# Shaping a minibinder against GrdX

Target, the GrdX protein of Facklamia hominis: MQIITNNPMVKEKIKSCPVEFIDGTYADVFKETKRLVVEERLVILTHPLSGSIKPNETYYKSILITTTQLQQIDMESLDLIDNALDVYEKFNKNRKTPQWTPQILEDFADIDLDLIENALSRIRFSPELRFK

Starting binder, 85 residues: SARERSLEEVIKLLDRYFPEFKKKFLEQLAQQLEYGVSYLESIISAIASAYLEARIKYGREAGEKLAKELRKVRDEIYRIFLAAQ

Modelled complex:
């Protein structure tokens, strides 16, 4: 398993699995995840919209994916990421991400870290909790 | 059911301490479910939304007291869902 994230707190604190850090936006995390699903045939293990308060207001995103490739594109993963990009586009077209204070940005980072740490624990101990 | 018990625990906490955040919690829960997010992750995400609103409204110190209570409920919800497997 590996994490694709733009959250610097995840990059710095998660040592239990590989982390691909994206120095970019929330949407850049979705775009890289889609590239990995399509080009590398990796599988999404957490819902891309999980924990998104509103896609245009949420600053940090972490997504758990496999490191082992399938022989074919995983169509469920492709559907998940395509839908997430569509939802993001709907919310983003007429709105900007709010200018959050540094304290609120830290809260977004803490929440994202907490969610991905819990997902790692659930999936490692109970693989049937994938997407639960 | 685990879904009903989980929702009851959050609503009891919000009604007791922060009824003004109940509408926000329910709105985020409905939105997460509309996205196709699982019920467990949707509940947890909606708790995080209420917690963030509390941090924004009451500042770090007062909001952190509320956050400790919300995290306790979050941990209980994880336990409820794991037990229901």
């Amino acid at each position: 398993m590996q994490i694709i994230t733009n959250n610097p707190m995840v990059k710095e604190k998660i040592k239990s699995c590989p982390v691909e850090f994206i120095d970019g936006t929330y949407a850049d995390v979705f775009k890289e995840t889609k590239r990995l699903v399509v080009e590398e045939r990796l599988v999404i293990l957490t819902h891309p919209l999980s924990g998104s308060i509103k896609p245009n207001e949420t600053y940090y995103k972490s997504i758990l994916i496999t490191t082992t490739q399938l022989q074919q594109i995983d169509m469920e993963s492709l559907d998940l990421i395509d839908n997430a990009l569509d939802v993001y586009e709907k919310f983003n077209k007429n709105r900007k991400t709010p200018q959050w204070t540094p304290q609120i940005l830290e809260d977004f980072a803490d929440i994202d870290l907490d969610l991905i740490e819990n997902a790692l624990s659930r999936i490692r101990f109970s693989p049937e909790l994938r997407f639960k | 059911s685990a879904r009903e018990r989980s929702l009851e625990e959050v609503i009891k906490l919000l009604d007791r301490y922060f009824p003004e955040f109940k509408k926000k919690f329910l709105e985020q829960l409905a939105q997460q479910l509309e996205y196709g997010v699982s019920y467990l992750e949707s509940i947890i995400s909606a708790i995080a939304s209420a917690y963030l609103e509390a941090r924004i409204k009451y500042g770090r110190e007062a909001g952190e007291k509320l956050a400790k209570e919300l995290r306790k409920v979050r941990d209980e919800i994880y336990r409820i869902f794991l037990a229901a497997q």

The site on the target includes a loop from T46 to P55, the nearby V87 and F91, a helical stretch from Q103 to R122 that mixes acidic and hydrophobic side chains, and the C-terminal region from F125 to K132. The binder faces it with helices 2, 3 and 4.

All structures and outcomes here come from a prediction model, so real binding may differ. Each variant is made from, and compared with, the best design so far, called the working design.

## Helices 2 and 3 along the target loop

What does Q28A do in binder helix 2?

Prediction: The mutation is computed to be neutral, so the starting binder remains the working design. Alanine rests against target I53 as glutamine does, and binder Q32 and Y35 add contacts with I53. The long side chain appears dispensable here.

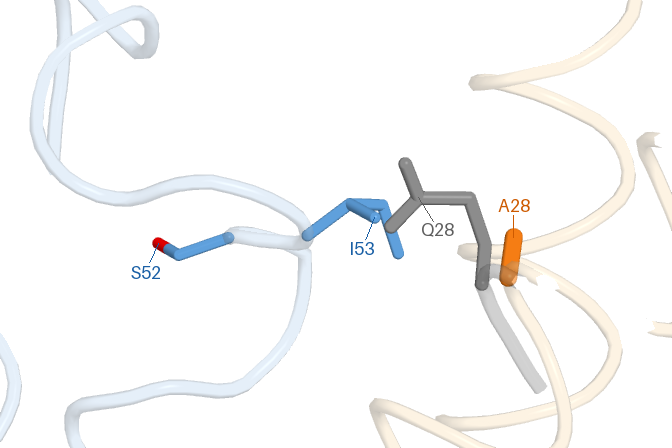
Q28A beside target S52 and I53, with the old side chain gray, the new one orange and target residues blue. In every panel, a dashed line is a polar contact in that particular model; the text goes by what most predictions agree on, which may be fewer bonds.

How does the shorter acid of E41D fare in helix 3?

Prediction: It makes no appreciable difference and is not kept. Aspartate retains the salt bridge to target R122 but loses the hydrogen bond to target S50, suggesting that this bond contributes little.

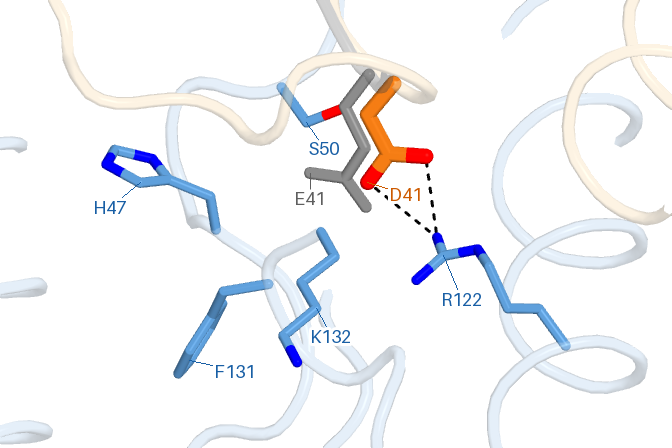
E41D with target H47, S50, R122, F131 and K132.

What happens with S45Q, one turn along?

Prediction: This variant is computed to be unfavorable and is dropped. Serine hydrogen-bonds to the backbone of target G51. Glutamine keeps that bond, adds one to target S50, and presses against S50, G51 and L115. The added contacts do not explain the setback, though a larger side chain may crowd the loop.

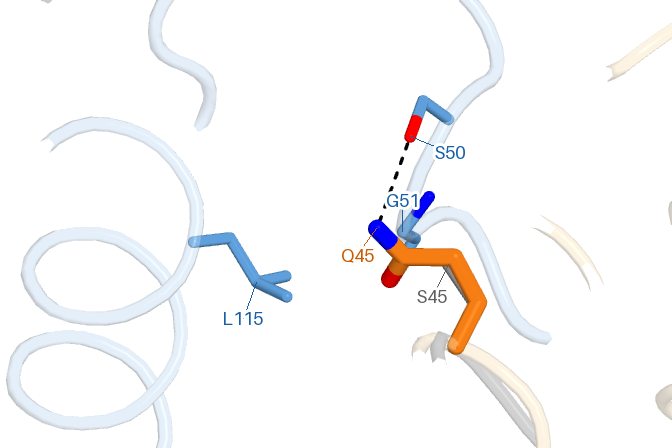
S45Q with target S50, G51 and L115.

And removing a side chain from helix 3 with S49G?

Prediction: The result is neutral, and serine stays. It only grazes target I53, while glycine makes no lasting contact. The hydrogen bond to target S50 passes from binder E41 to S45, an apparently even trade.

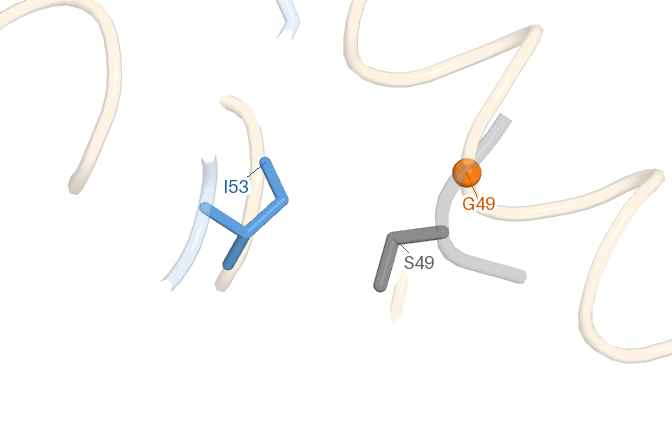
S49G beside target I53.

What follows from removing a charge with E41S?

Prediction: The computed effect is negligible, and E41 remains. Serine gives up the bond to target S50, replaces the salt bridge to target R122 with a hydrogen bond, and touches target F131. Together with E41D, this suggests that neither length nor charge is essential here in the starting binder.

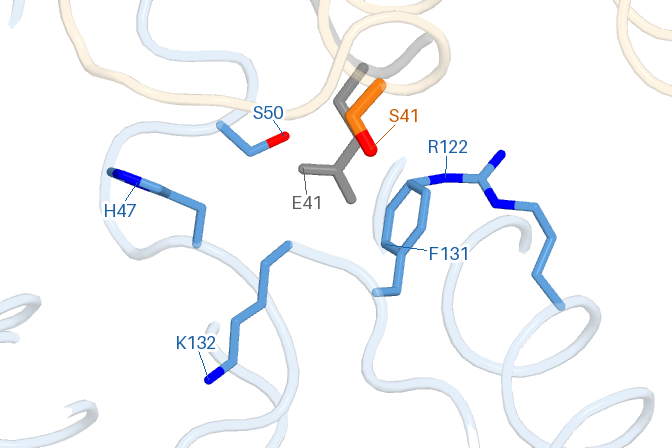
E41S with target H47, S50, R122, F131 and K132.

## The face opposite the target's acidic helix

How does R60K fare in binder helix 4?

Prediction: It comes out level with the working design and is not adopted. Arginine forms a salt bridge with target E106, whereas lysine holds no persistent contact. Lysine is still positive, however, and may complement the acidic surface without a fixed partner.

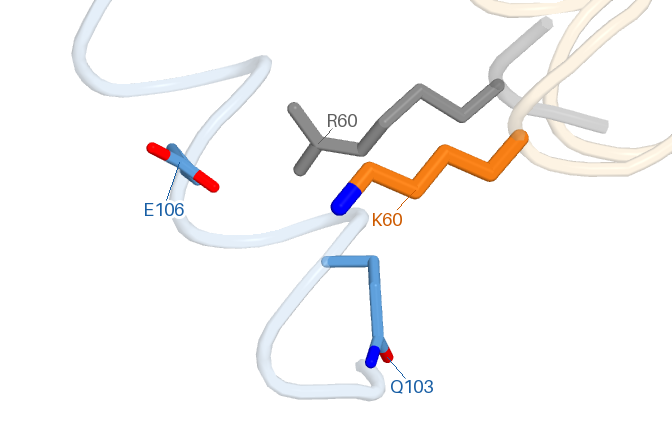
R60K with target Q103 and E106.

What does an aromatic ring do in helix 3, with L52F?

Prediction: L52F is computed to be strongly favorable and joins the working design. Leucine lies against target D107, F108 and I111. Phenylalanine keeps all three and also reaches target I53, so its broad ring probably fills the space between the target's helix and loop more fully. Farther away, binder Y39 gains a backbone hydrogen bond with target K132 and binder L40 meets target L129, although a few other contacts lapse.

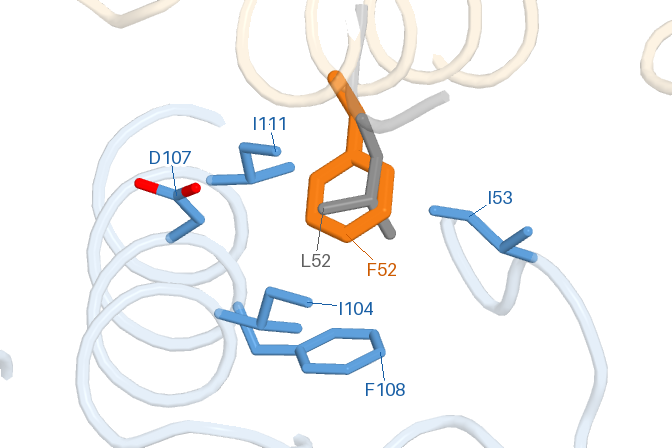
L52F with target I53, I104, D107, F108 and I111.

What comes of pairing Q31L in helix 2 with Y51I in helix 3?

Prediction: The pair is computed to be favorable, and both mutations are carried forward. Q31 has no regular partner, while leucine brushes target I53. Isoleucine at 51 keeps tyrosine's contact with target I111 but gives up a hydrogen bond to target D114. Binder Y78 also shifts from target N118 toward S126. Both new side chains suit their hydrophobic neighbors, but neither can be credited alone.

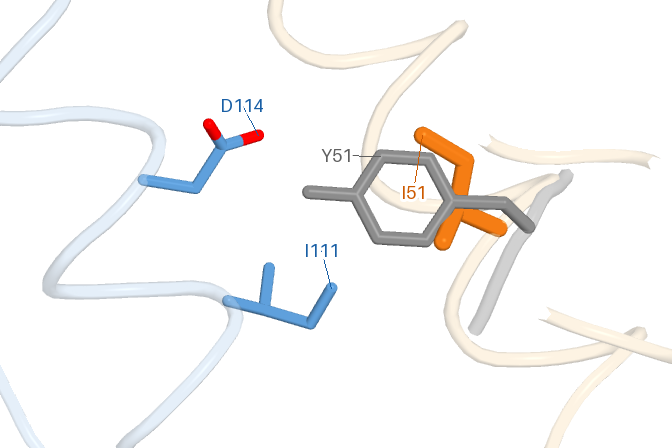
Y51I with target I111 and D114.

Where does R60I lead in helix 4?

Prediction: The computed effect is strongly unfavorable, and the variant is discarded. Arginine lies along target E106 and pairs with its charge. With isoleucine, the model cannot place the binder reliably, so new contacts cannot be read. A branched hydrocarbon is plausibly a poor match for this acidic patch.

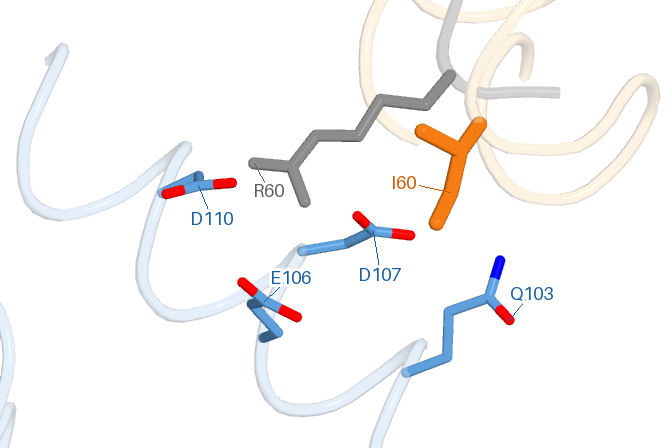
R60I with target Q103, E106, D107 and D110.

And a small side chain at the same position, R60A?

Prediction: Alanine is also computed to be strongly unfavorable, so R60 stays. The salt bridge to target E106 disappears, as do the distant backbone bonds from binder Y39 and L40 to target K132. Positive charge may be what this position needs, since lysine is tolerated, although that comparison uses the starting binder.

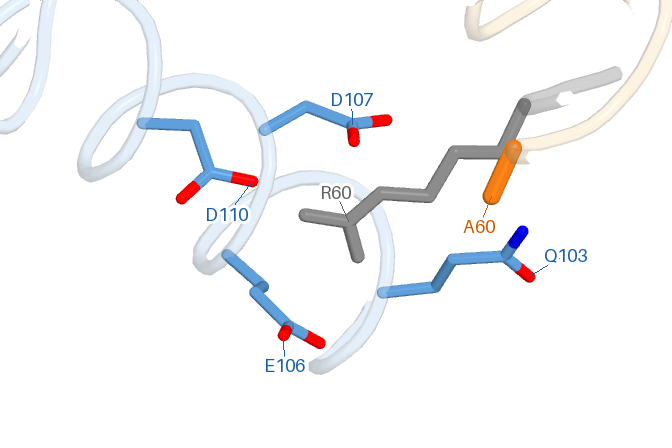
R60A with target Q103, E106, D107 and D110.

How do L40Q and F52Y fare together in helix 3?

Prediction: Together they are computed to be highly unfavorable, and neither is kept. L40 normally touches target R122 and L129, and F52 sits among target I53, F108 and I111. The variant yields no trustworthy binding arrangement. Each mutation brings a polar group into a largely nonpolar contact, and either or both could be responsible.

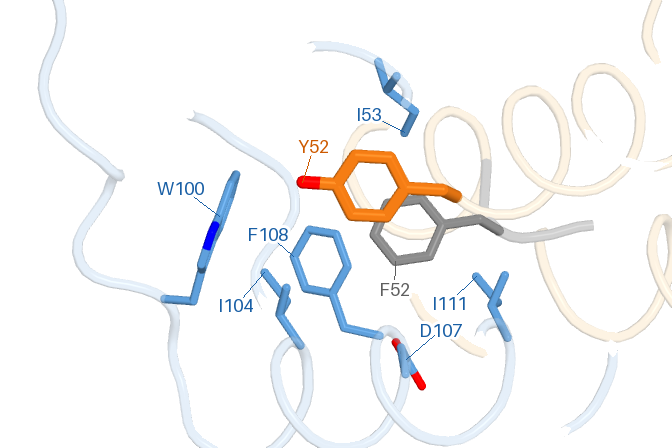
F52Y with target I53, W100, I104, D107, F108 and I111.

## Helix 4 and the neighboring helices

What is the effect of L82Q, near the end of helix 4?

Prediction: This mutation is computed to be strongly unfavorable and is dropped. Leucine nestles against target L129, but glutamine only skims S126 and L129. Binder L40 loses L129 too, and the backbone bonds to target K132 vanish. A hydrophobic side chain here may help hold the target's tail in place.

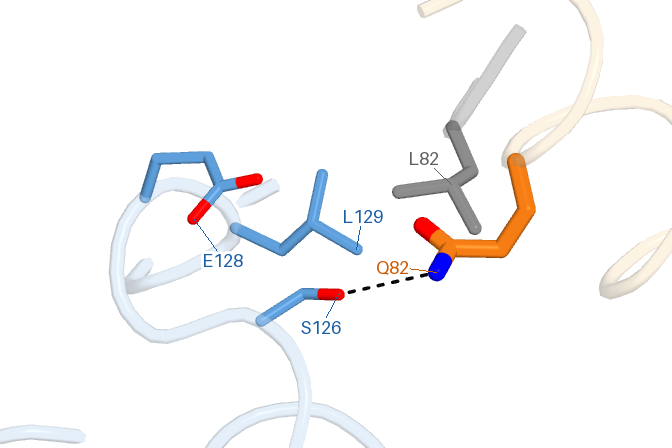
L82Q with target S126, E128 and L129.

What does R55H do in helix 3?

Prediction: A large unfavorable effect is computed, and arginine is retained. R55 forms salt bridges with target D107 and D110. Histidine still touches D107 but makes neither bridge, probably because it is shorter and mostly uncharged at neutral pH.

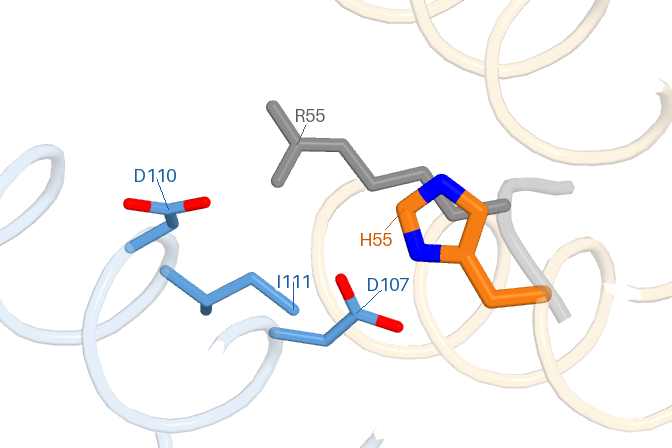
R55H with target D107, D110 and I111.

What about two alanines, Q28A in helix 2 and L82A in helix 4?

Prediction: The combination is computed to be strongly unfavorable and is set aside. Position 28 trades a hydrogen bond to the backbone of target S52 for contact with I53. A82 no longer reaches target L129, and the backbone bonds to target K132 are lost, as with L82Q. Because Q28A alone is neutral in the starting binder, L82A is the likelier cause, though it is not tested separately.

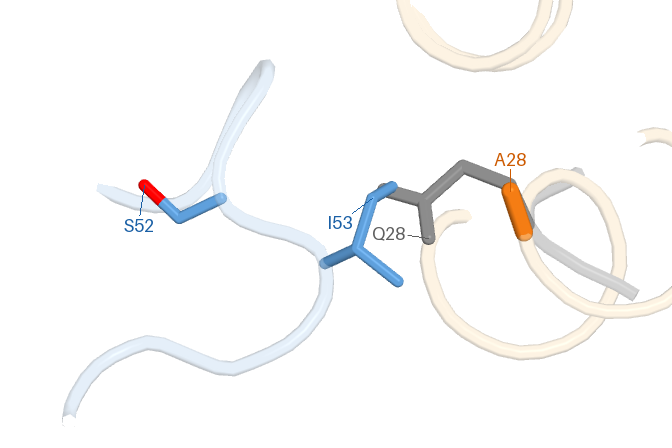
Q28A with target S52 and I53.

How does L40F fare near the start of helix 3?

Prediction: It is computed to be very unfavorable, so leucine stays. Phenylalanine touches target R122 and K132 but loses leucine's contact with target L129. Neither binder residue 39 nor 40 keeps its backbone bond to K132. The ring may be too bulky to let the target's tail lie alongside.

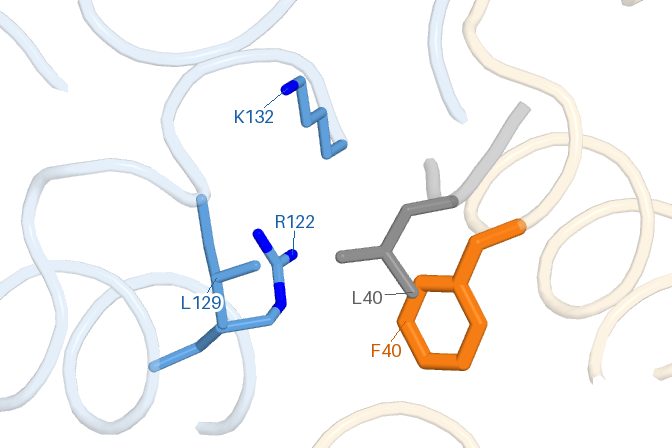
L40F with target R122, L129 and K132.

What does removing a hydroxyl with Y78F do in helix 4?

Prediction: The computed change is favorable, and F78 enters the working design. Tyrosine touches target R122, S126 and L129 and hydrogen-bonds to S126. Phenylalanine leaves S126, keeps the other two and meets target F125, which binder L82 now also touches. Binder L40 and F81 lose contact with L129, but the nonpolar cluster around F125 seems to outweigh the losses.

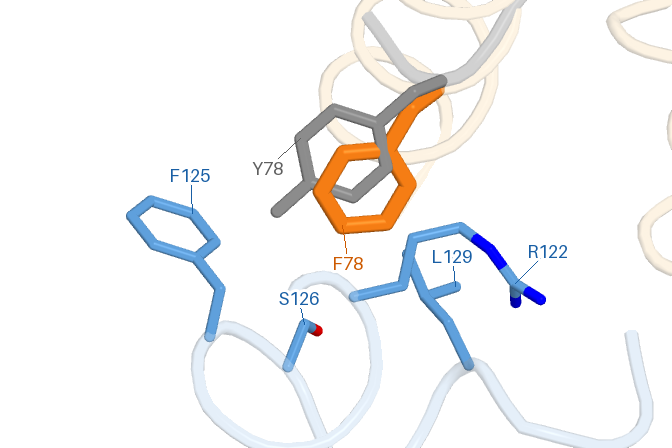
Y78F with target R122, F125, S126 and L129.

What happens when I44E in helix 3 accompanies R74H in helix 4?

Prediction: The variant is computed to be strongly unfavorable, and both mutations are dropped. Glutamate replaces isoleucine's nonpolar contact with target R122 by a salt bridge. Histidine still touches target N118 but loses arginine's bridge to target D114, and binder R71 loses its bridge to D114 as well. The new charge pair apparently does not compensate, though the two mutations' effects cannot be separated.

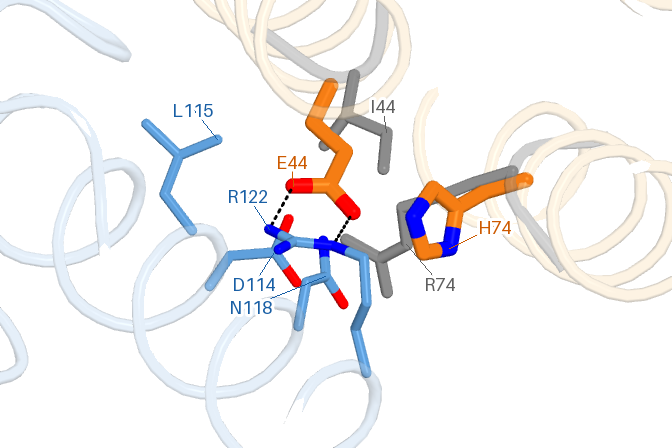
I44E and R74H with target D114, L115, N118 and R122.

What does reversing a charge with K23E do in helix 2?

Prediction: The reversal is computed to be neutral and is not carried forward. Neither lysine nor glutamate engages the target consistently, which fits a position outside the interface.

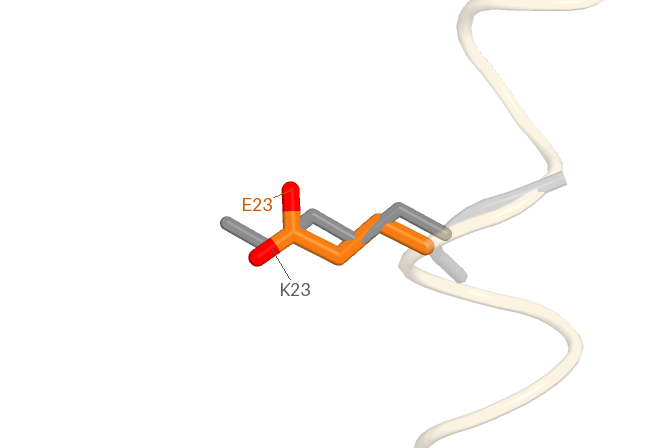
K23E, with no target residue close enough to be drawn.

How does an aliphatic side chain fare in helix 4, with F78L?

Prediction: Leucine is computed to be strongly unfavorable, and F78 stays. Of phenylalanine's partners on the target, it keeps R122 but loses F125 and L129, and binder Y39 loses its backbone bond to target K132. Tyrosine and phenylalanine both reach L129, so the span of a ring seems to matter beyond hydrophobicity alone.

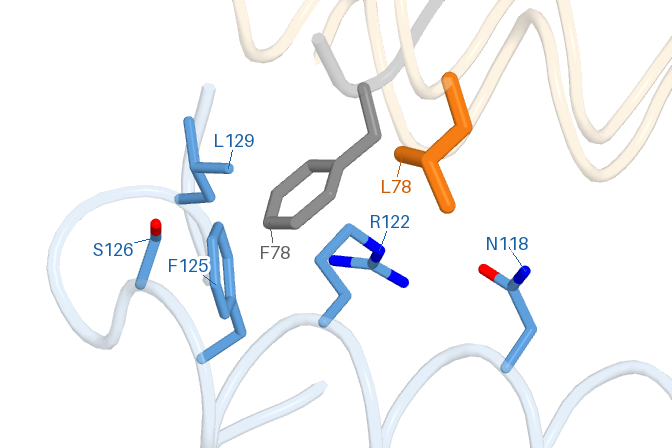
F78L with target N118, R122, F125, S126 and L129.

## What the target wants

The best design carries Q31L, Y51I, L52F and Y78F. It is computed to be far more favorable than the start, with a confidently predicted interface.

Its sequence: SARERSLEEVIKLLDRYFPEFKKKFLEQLALQLEYGVSYLESIISAIASAIFEARIKYGREAGEKLAKELRKVRDEIFRIFLAAQ

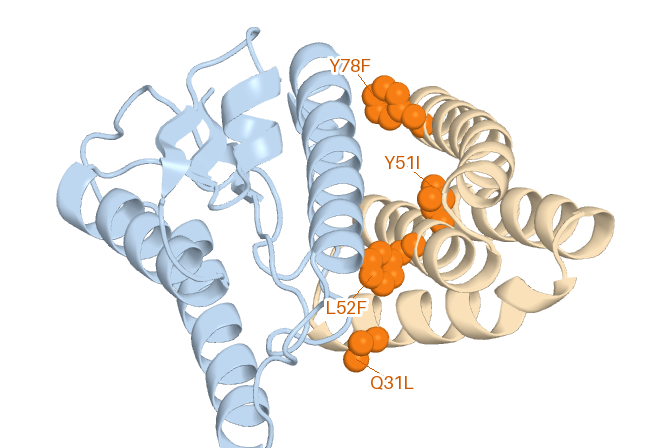
The final complex, with the target pale blue, the binder pale orange and the side chains that differ from the start as orange spheres.

The predictions favor two hydrophobic anchors. Binder F52 fits among target I53, F108 and I111, with binder I51 alongside. Binder F78 and L82 cover target F125 and L129, while leucine at binder position 40 suits the backbone pairing with target K132.

They also favor positive side chains along the target's acidic helix: binder R55 opposite D107 and D110, and R60 opposite E106. Binder R71 and R74 pair with target D114, though their separate contributions are untested. At the target loop, binder Q32 and the small S45 supply hydrogen bonds to the backbone. Binder positions 23, 28, 41 and 49 tolerate the single mutations tried.

The predictions argue against removing the charge at binder position 55 or 60, enlarging 40 or 45, replacing the ring at 78 with leucine, or making 82 polar and probably also small. An added hydrogen bond or salt bridge does not by itself ensure better predicted binding.